Mutating a minibinder against a Cytophagales nuclear transport factor 2 family protein

The target is a nuclear transport factor 2 family protein from Cytophagales, possibly a single domain of it.

Target sequence: MKTLLLSLVLIGSALTNSVAQSDEAAIKNSIEAEKIASDAADYKTYKSYWANVPYASFLIFGEQVYGDSLWQLMDKVWATRKPAKVNTIRTHWNIRMKGEAAYVTFSQRAENQETKVILESAEARYLEKIAGQWKIVSVVAMFKPSR

Starting binder sequence: MEMGPKQLSIRRFFVAEELGMDSEQLLELADLLQEILELIRSGDGEDSFEKAKELIEEIAEAIEPFKDSAEDEYDEFIDVLEELKEIVEEKEKE

The predicted pose of the binder on its target:
């Protein structure tokens, strides 16, 4: 009895730690997979990483679209989007999880492998865990001047 | 389905990315588009709309070098600029 009880406590602790690591990895994987789908012009997969909520938003260059306006825009963008081979590196991850919400910031460098054009940016993202999956709710993108 | 000026402005950034603009070119494009949006919002007489149309033409000239290397993306970008020009012209008539 005592030995069995002790084993259950140790297993429980390991599972709790594994879940916490899995959540951070799952958040990073959602952000990476959304970009891979975007680069592949795979709208169905790209959209599957977003939360289908009326407050989902995209902010760039001081402008914002959200809700129906966001999806009207994305439908237009994706109708003509073409695949690209892009090498993307993210650094300086800062992840704050609280329950089923996460605030994430990072630096990003994306190099088109065909044209060699480099896009450098910083992003802030808000994610929610919905039906066991970390979904993107909001993106703020800030491009950096070239050097 | 008609897009508002803000949606068209953001759409142009996505098309400019596909066209192959770098970060500095995207920032310059953002400055021009913001000025066009301010001119449309102000609606301050014929001078504002004429300036907005001039800035649209400036953008069209700036993307001309991409025409041969990215023809489909160039054509799409031109289509988006024509939609913006139509919005400016509609506002001018109001």
């Amino acid at each position: 009895m005592k030995t069995l009880l002790l084993s259950l406590v140790l297993i429980g602790s390991a599972l709790t730690n594994s879940v916490a690591q899995s959540d951070e990895a799952a958040i990073k994987n959602s952000i990476e997979a959304e970009k891979i789908a975007s680069d592949a012009a795979d709208y169905k997969t790209y959209k599957s990483y977003w939360a289908n909520v009326p407050y989902a938003s995209f902010l760039i260059f001081g402008e914002q679209v959200y809700g129906d306006s966001l999806w009207q825009l994305m439908d237009k963008v994706w109708a003509t989007r073409k695949p690209a081979k892009v090498n993307t590196i993210r650094t300086h991850w800062n992840i704050r999880m609280k329950g089923e919400a996460a605030y994430v910031t990072f630096s990003q460098r994306a190099e088109n492998q065909e044209t060699k054009v480099i896009l450098e940016s910083a992003e802030a993202r808000y994610l929610e865990k919905i039906a066991g999956q970390w979904k993107i709710v909001s993106v703020v993108a800030m491009f950096k001047p070239s050097r | 389905m008609e897009m508002g000026p803000k949606q068209l402005s953001i759409r142009r950034f996505f098309v400019a990315e596909e066209l192959g603009m770098d970060s500095e070119q995207l920032l310059e494009l953002a400055d021009l588009l913001q000025e066009i949006l301010e001119l449309i919002r102000s609606g301050d007489g014929e001078d504002s709309f004429e300036k907005a149309k001039e800035l649209i033409e400036e953008i069209a000239e700036a993307i001309e070098p991409f025409k041969d290397s990215a023809e489909d993306e160039y054509d799409e970008f031109i289509d988006v600029l024509e939609e913006l020009k139509e919005i400016v012209e509609e506002k001018e008539k109001e």

All structures and binding outcomes on this page are computed, and none has been measured.

Round 1 tests p.Glu76Leu, which is predicted to keep about the affinity of the parent sequence. Glu76, in the binder's fourth helix, rests against target Thr80 and hydrogen bonds to it. Leucine keeps the packing but cannot make the bond, which therefore seems to add little. The mutation is not carried forward.

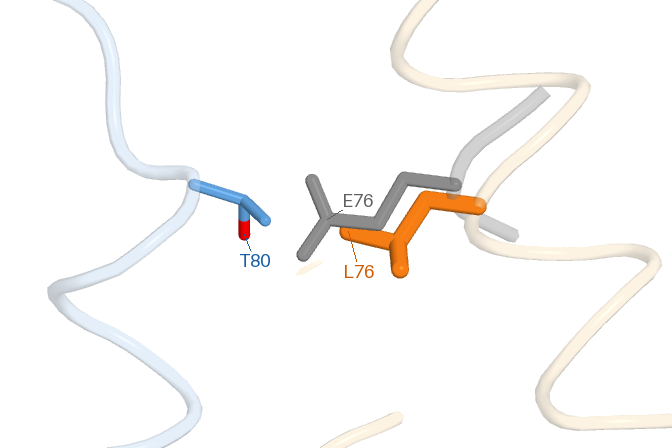
The p.Glu76Leu site beside target Thr80, with the old side chain in gray, the new one in orange and the target in blue. Dashes in these pictures mark polar contacts in a single prediction; the text follows the consensus of the predictions, so the two can differ.

Round 2 combines p.Met3Leu and p.Glu18Gln, and the pair outperforms the parent sequence in prediction. In the binder's opening loop, Leu3 keeps methionine's contacts with target Leu73 and Lys76 and adds Gln72. In the first helix, Gln18 still lies against target Arg81, but trades glutamate's salt bridge with it for a hydrogen bond to the backbone of Lys82. Either change could account for the gain, and both are kept.

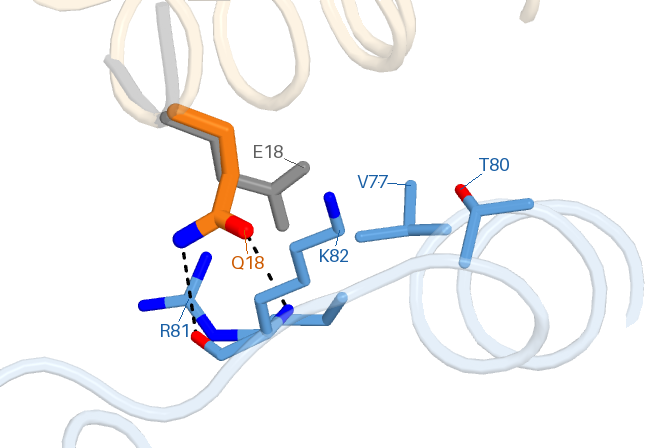
The p.Glu18Gln site with target Val77, Thr80, Arg81 and Lys82.

Round 3 tests p.Asp22Tyr, a large loss for predicted binding. Asp22, in the loop between the binder's first two helices, only grazes target Val117, Ile118, Leu119 and Ser146. The variant cannot be placed on the target with confidence. A bulky ring may not fit here, or aspartate may be needed to shape the start of the next helix. Asp22 stays.

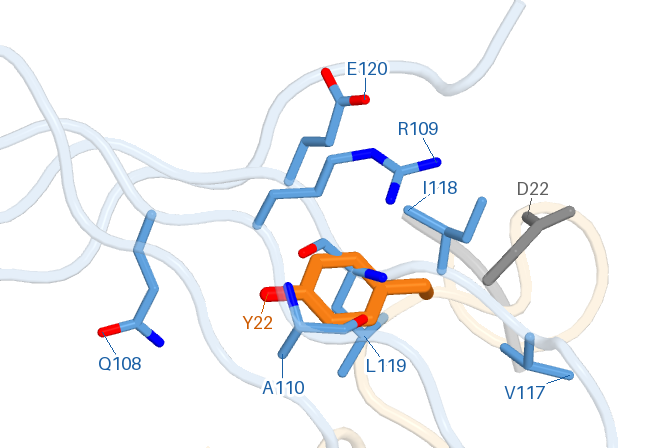
The p.Asp22Tyr variant laid onto the parent's pose, near target Val117, Ile118, Leu119 and Glu120.

Round 4 combines p.Gln18Gly and p.Glu73Arg, and modelled binding falls below that of the parent sequence. No reliable bound structure emerges. Glycine removes the side chain that meets target Arg81 and Lys82, and may loosen the binder's first helix. In the fourth helix, arginine puts a positive charge where glutamate brushes the positive target Lys82. Either could be responsible, and neither is kept.

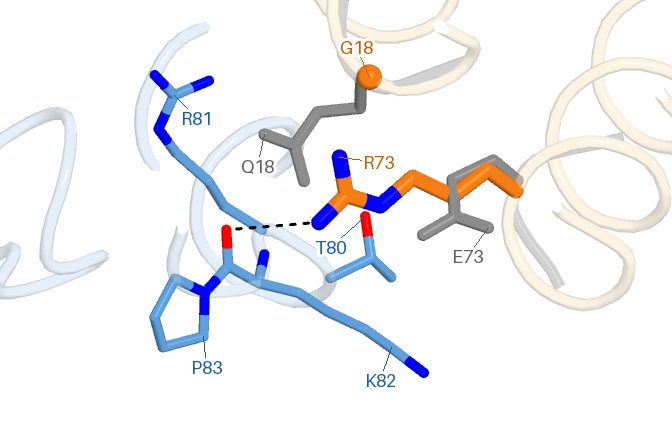
The p.Gln18Gly and p.Glu73Arg sites with target Thr80, Arg81, Lys82 and Pro83.

Round 5 combines p.Leu3Ala and p.Gln18Met, and the variant is expected to lose much of its affinity. Its position on the target is uncertain. Alanine is probably too short to cover target Gln72, Leu73 and Lys76 as leucine does, and methionine lacks the amide that bonds to the backbone of target Lys82. The two effects cannot be separated, and both mutations are dropped.

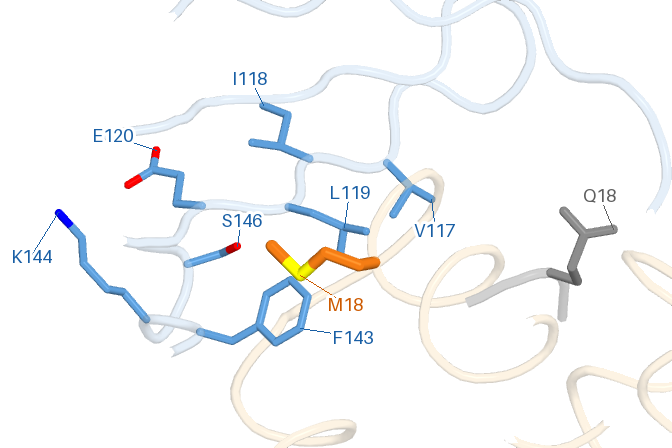
The p.Gln18Met site, with the variant laid onto the parent's pose and target Val117 to Glu120, Phe143, Lys144 and Ser146 drawn.

Round 6 tests p.Leu26Met, which ranks above the parent sequence in prediction. Leu26, in the binder's second helix, sits against target Phe143, whereas methionine makes only glancing contact with target Phe61 and Leu119. The contacts do not explain the gain, although a flexible, unbranched side chain may settle more easily on this nonpolar patch. Met26 is carried forward.

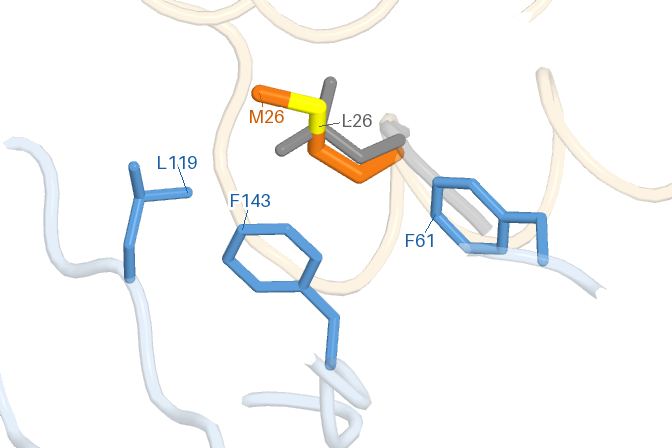
The p.Leu26Met site with target Phe61, Leu119 and Phe143.

Round 7 tests p.Ser23Gln, a gain for predicted binding. Ser23, at the start of the binder's second helix, hydrogen bonds to the backbone of target Glu120 and Lys144. Glutamine keeps those bonds and also packs against Glu120 and Phe143. Elsewhere, binder Arg12 gains contact with target Phe61, while binder Ile10 leaves target Gln64 and binder Leu27 leaves target Phe143 and Lys144. The longer side chain probably helps by adding packing while still satisfying the target's backbone. Gln23 joins the parent sequence.

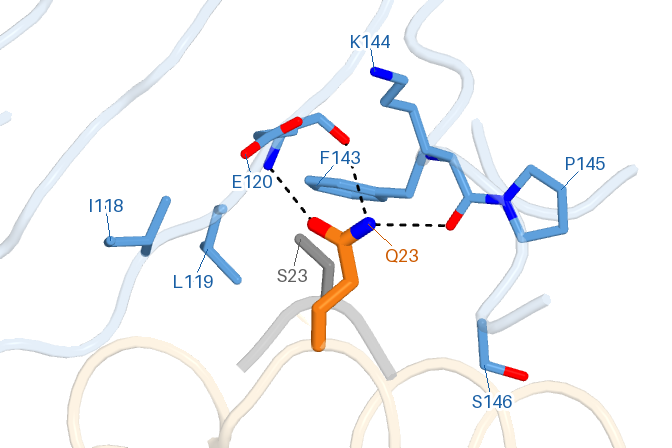
The p.Ser23Gln site with target Leu119, Glu120, Phe143 and Lys144.

Round 8 combines p.Ser9Arg and p.Asp22Leu, and computed binding falls far short of the parent sequence. Binder Ser9, in the first helix, lightly touches target Glu63, and binder Asp22 skims target Val117 and Leu119. The variant has no dependable pose, so any salt bridge from arginine to Glu63 is speculation. The result fits round 3 in suggesting that Asp22 matters, but Arg9 may share the blame. Neither mutation is kept.

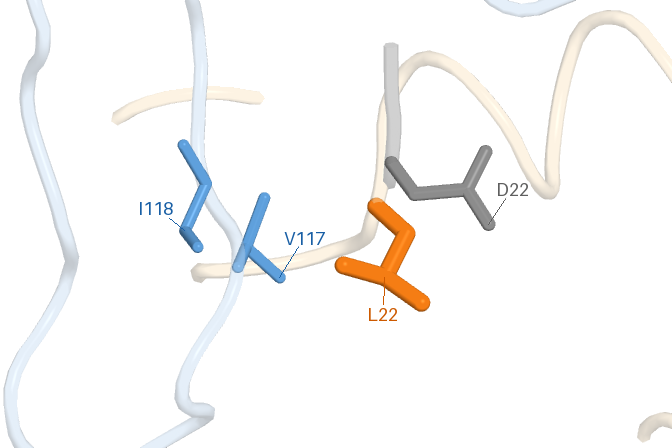
The p.Asp22Leu site with target Val117 and Ile118.

Round 9 tests p.Glu2Gly, which is predicted to gain affinity for the target. Position 2, in the binder's opening loop, makes only faint contact with target Gln72 before and after, so the contacts offer no explanation. Losing a negative charge or freeing the backbone next to binder Leu3 might help. Gly2 is carried forward.

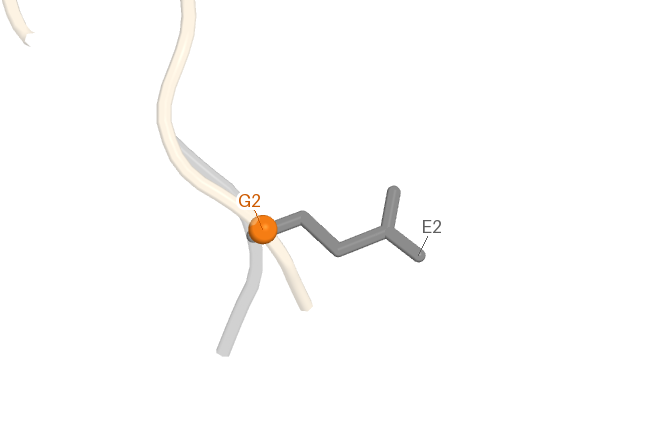
The p.Glu2Gly site, with no target residue close enough to draw.

Round 10 tests p.Leu27Asn, which underperforms the parent sequence in prediction. Leu27, in the binder's second helix, rests on target Pro145. Asparagine gives this up and hydrogen bonds to target Ser146 and the backbone of Lys144. Such bonds must compete with water, and they apparently do not repay the lost nonpolar contact. Leu27 stays.

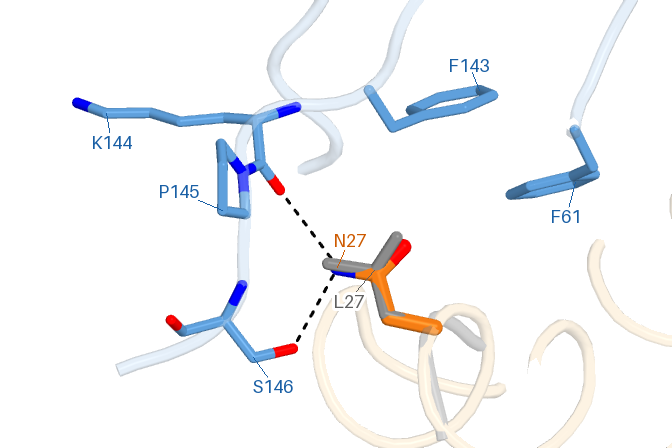
The p.Leu27Asn site with target Phe61 and Phe143 to Ser146.

Round 11 tests p.Phe13Ile, a loss for predicted binding. Phe13, in the binder's first helix, lies against target Ile60, Phe61 and Phe143. Isoleucine no longer reaches Phe143. Binder Met26 picks up that ring and binder Gln34 bonds to the backbone of target Phe61, but binder Gln23 and Glu24 lose target Phe143 and Ser146, respectively. The larger aromatic side chain seems to fill this site better, and it is retained.

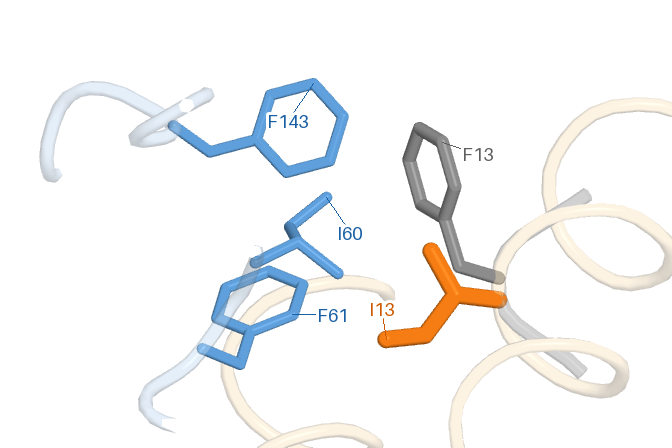
The p.Phe13Ile site with target Ile60, Phe61 and Phe143.

Round 12 combines p.Lys6Thr and p.Glu76Gln, and modelled binding exceeds that of the parent sequence. Lys6, in the binder's first helix, only brushes target Glu63 and Gln64, whereas threonine hydrogen bonds to Glu63. Binder Gln34 also gains a bond to Glu63. Binder Gln76 keeps glutamate's packing and hydrogen bond with target Thr80. The visible changes center on Glu63, but neither mutation is tested alone. Both are kept.

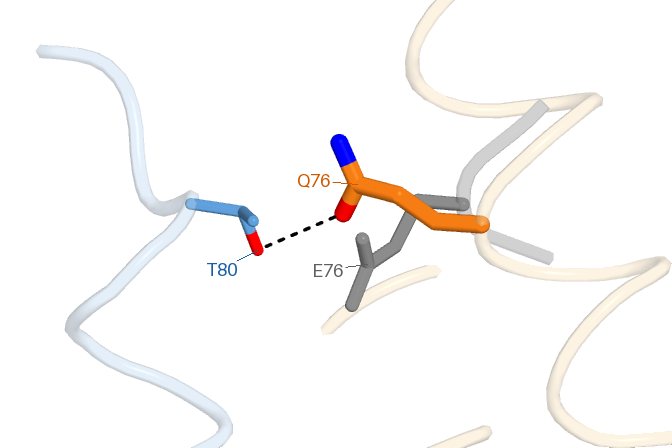
The p.Glu76Gln site with target Thr80.

Round 13 combines p.Arg11His and p.Leu27Asn, and the variant is expected to lose a great deal of affinity. In the binder's first helix, His11 touches target Leu73 and Val77 just as arginine does. Binder Asn27 again swaps packing, here on target Pro145 and Ser146, for hydrogen bonds to Ser146 and the Lys144 backbone. Binder Met26 gains target Phe143, but binder Thr6, Arg12 and Gln23 lose target Glu63, Phe61 and Leu119, respectively. The drop exceeds that of round 10, which suggests a cost from histidine, although the parent sequence has since changed. Both mutations are dropped.

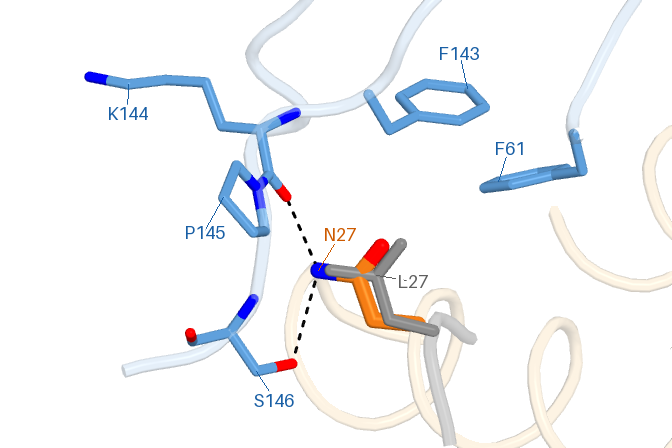
The p.Leu27Asn site in the double mutant, with target Phe61 and Phe143 to Ser146.

Round 14 tests p.Met21Leu, which ranks far below the parent sequence in prediction. Met21, in the binder loop beside Asp22, grazes target Val117, and leucine grazes Val117 and Leu119. Larger changes appear elsewhere: binder Thr6 loses its bond to target Glu63, binder Gln23 leaves target Phe143, and binder Met26 leaves target Leu119. The branched side chain may reshape the loop and shift both flanking helices. Met21 stays.

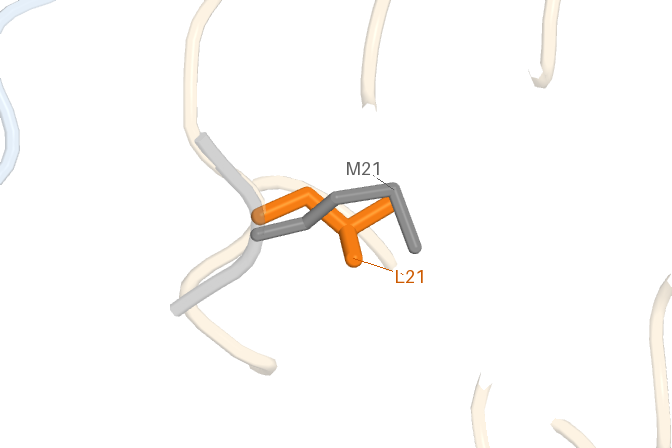
The p.Met21Leu site, with no target residue close enough to draw.

Round 15 tests p.Ile40Leu, which is roughly neutral for predicted binding. Neither side chain at this position in the binder's second helix makes lasting contact with the target, and binder Ile10 loses contact with target Glu63 at no evident cost. A conservative swap away from the interface plausibly changes little. It is not carried forward.

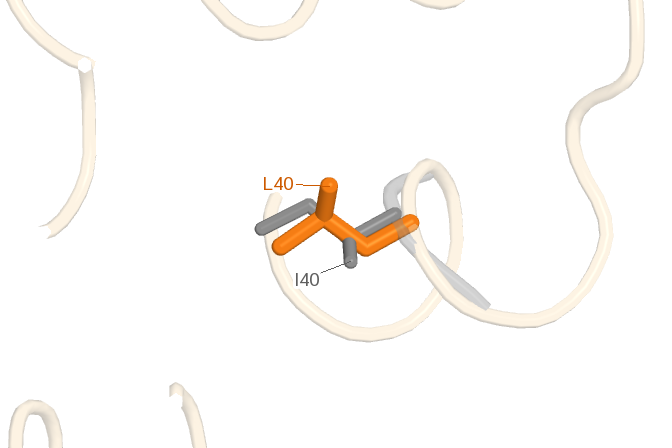
The p.Ile40Leu site, with no target residue close enough to draw.

The best design overall is the one from round 12, carrying p.Glu2Gly, p.Met3Leu, p.Lys6Thr, p.Glu18Gln, p.Ser23Gln, p.Leu26Met and p.Glu76Gln. It is predicted to bind far better than the starting design, and its interface is modelled with confidence.

Final binder sequence: MGLGPTQLSIRRFFVAEQLGMDQEQMLELADLLQEILELIRSGDGEDSFEKAKELIEEIAEAIEPFKDSAEDEYDQFIDVLEELKEIVEEKEKE

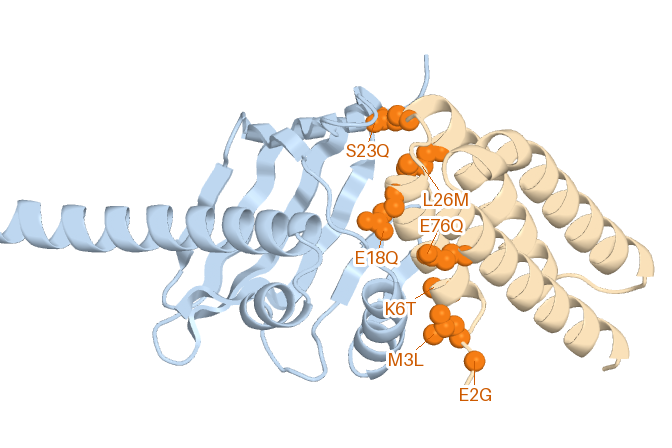
The whole final complex, with the target in pale blue, the binder in pale orange and the side chains that differ from the start as orange spheres.

The predictions favor a nonpolar center built on the binder's first helix. Binder Phe13 supplies an aromatic ring for target Ile60, Phe61 and Phe143, while binder Ile10 and Phe14, both untested, together cover target Phe58, Ile60, Val65, Leu73, Met74 and Val77. Binder Leu3 and Arg11 extend the packing on target Leu73. In the second helix, they favor a flexible Met26 near target Leu119, a nonpolar Leu27 on target Pro145, and a long, polar Gln23 that both packs and bonds to the backbone of target Glu120 and Lys144.

Around this center, the best model pairs target Glu63 with hydrogen bond donors or positive charge (binder Thr6, Gln34 and Arg41). Target Arg81 and Lys82 meet acids or an amide (binder Glu17, Gln18, Asp72 and Glu73). Glycine suits binder position 2, and positions 40 and 76 look tolerant. The predictions argue against shrinking binder Phe13, trading Leu27's packing for hydrogen bonds, or replacing Met21 and Asp22, which seem to matter despite their slight contact with the target. Glycine or methionine at binder position 18 also looks unfavorable, though each is tested only alongside another mutation.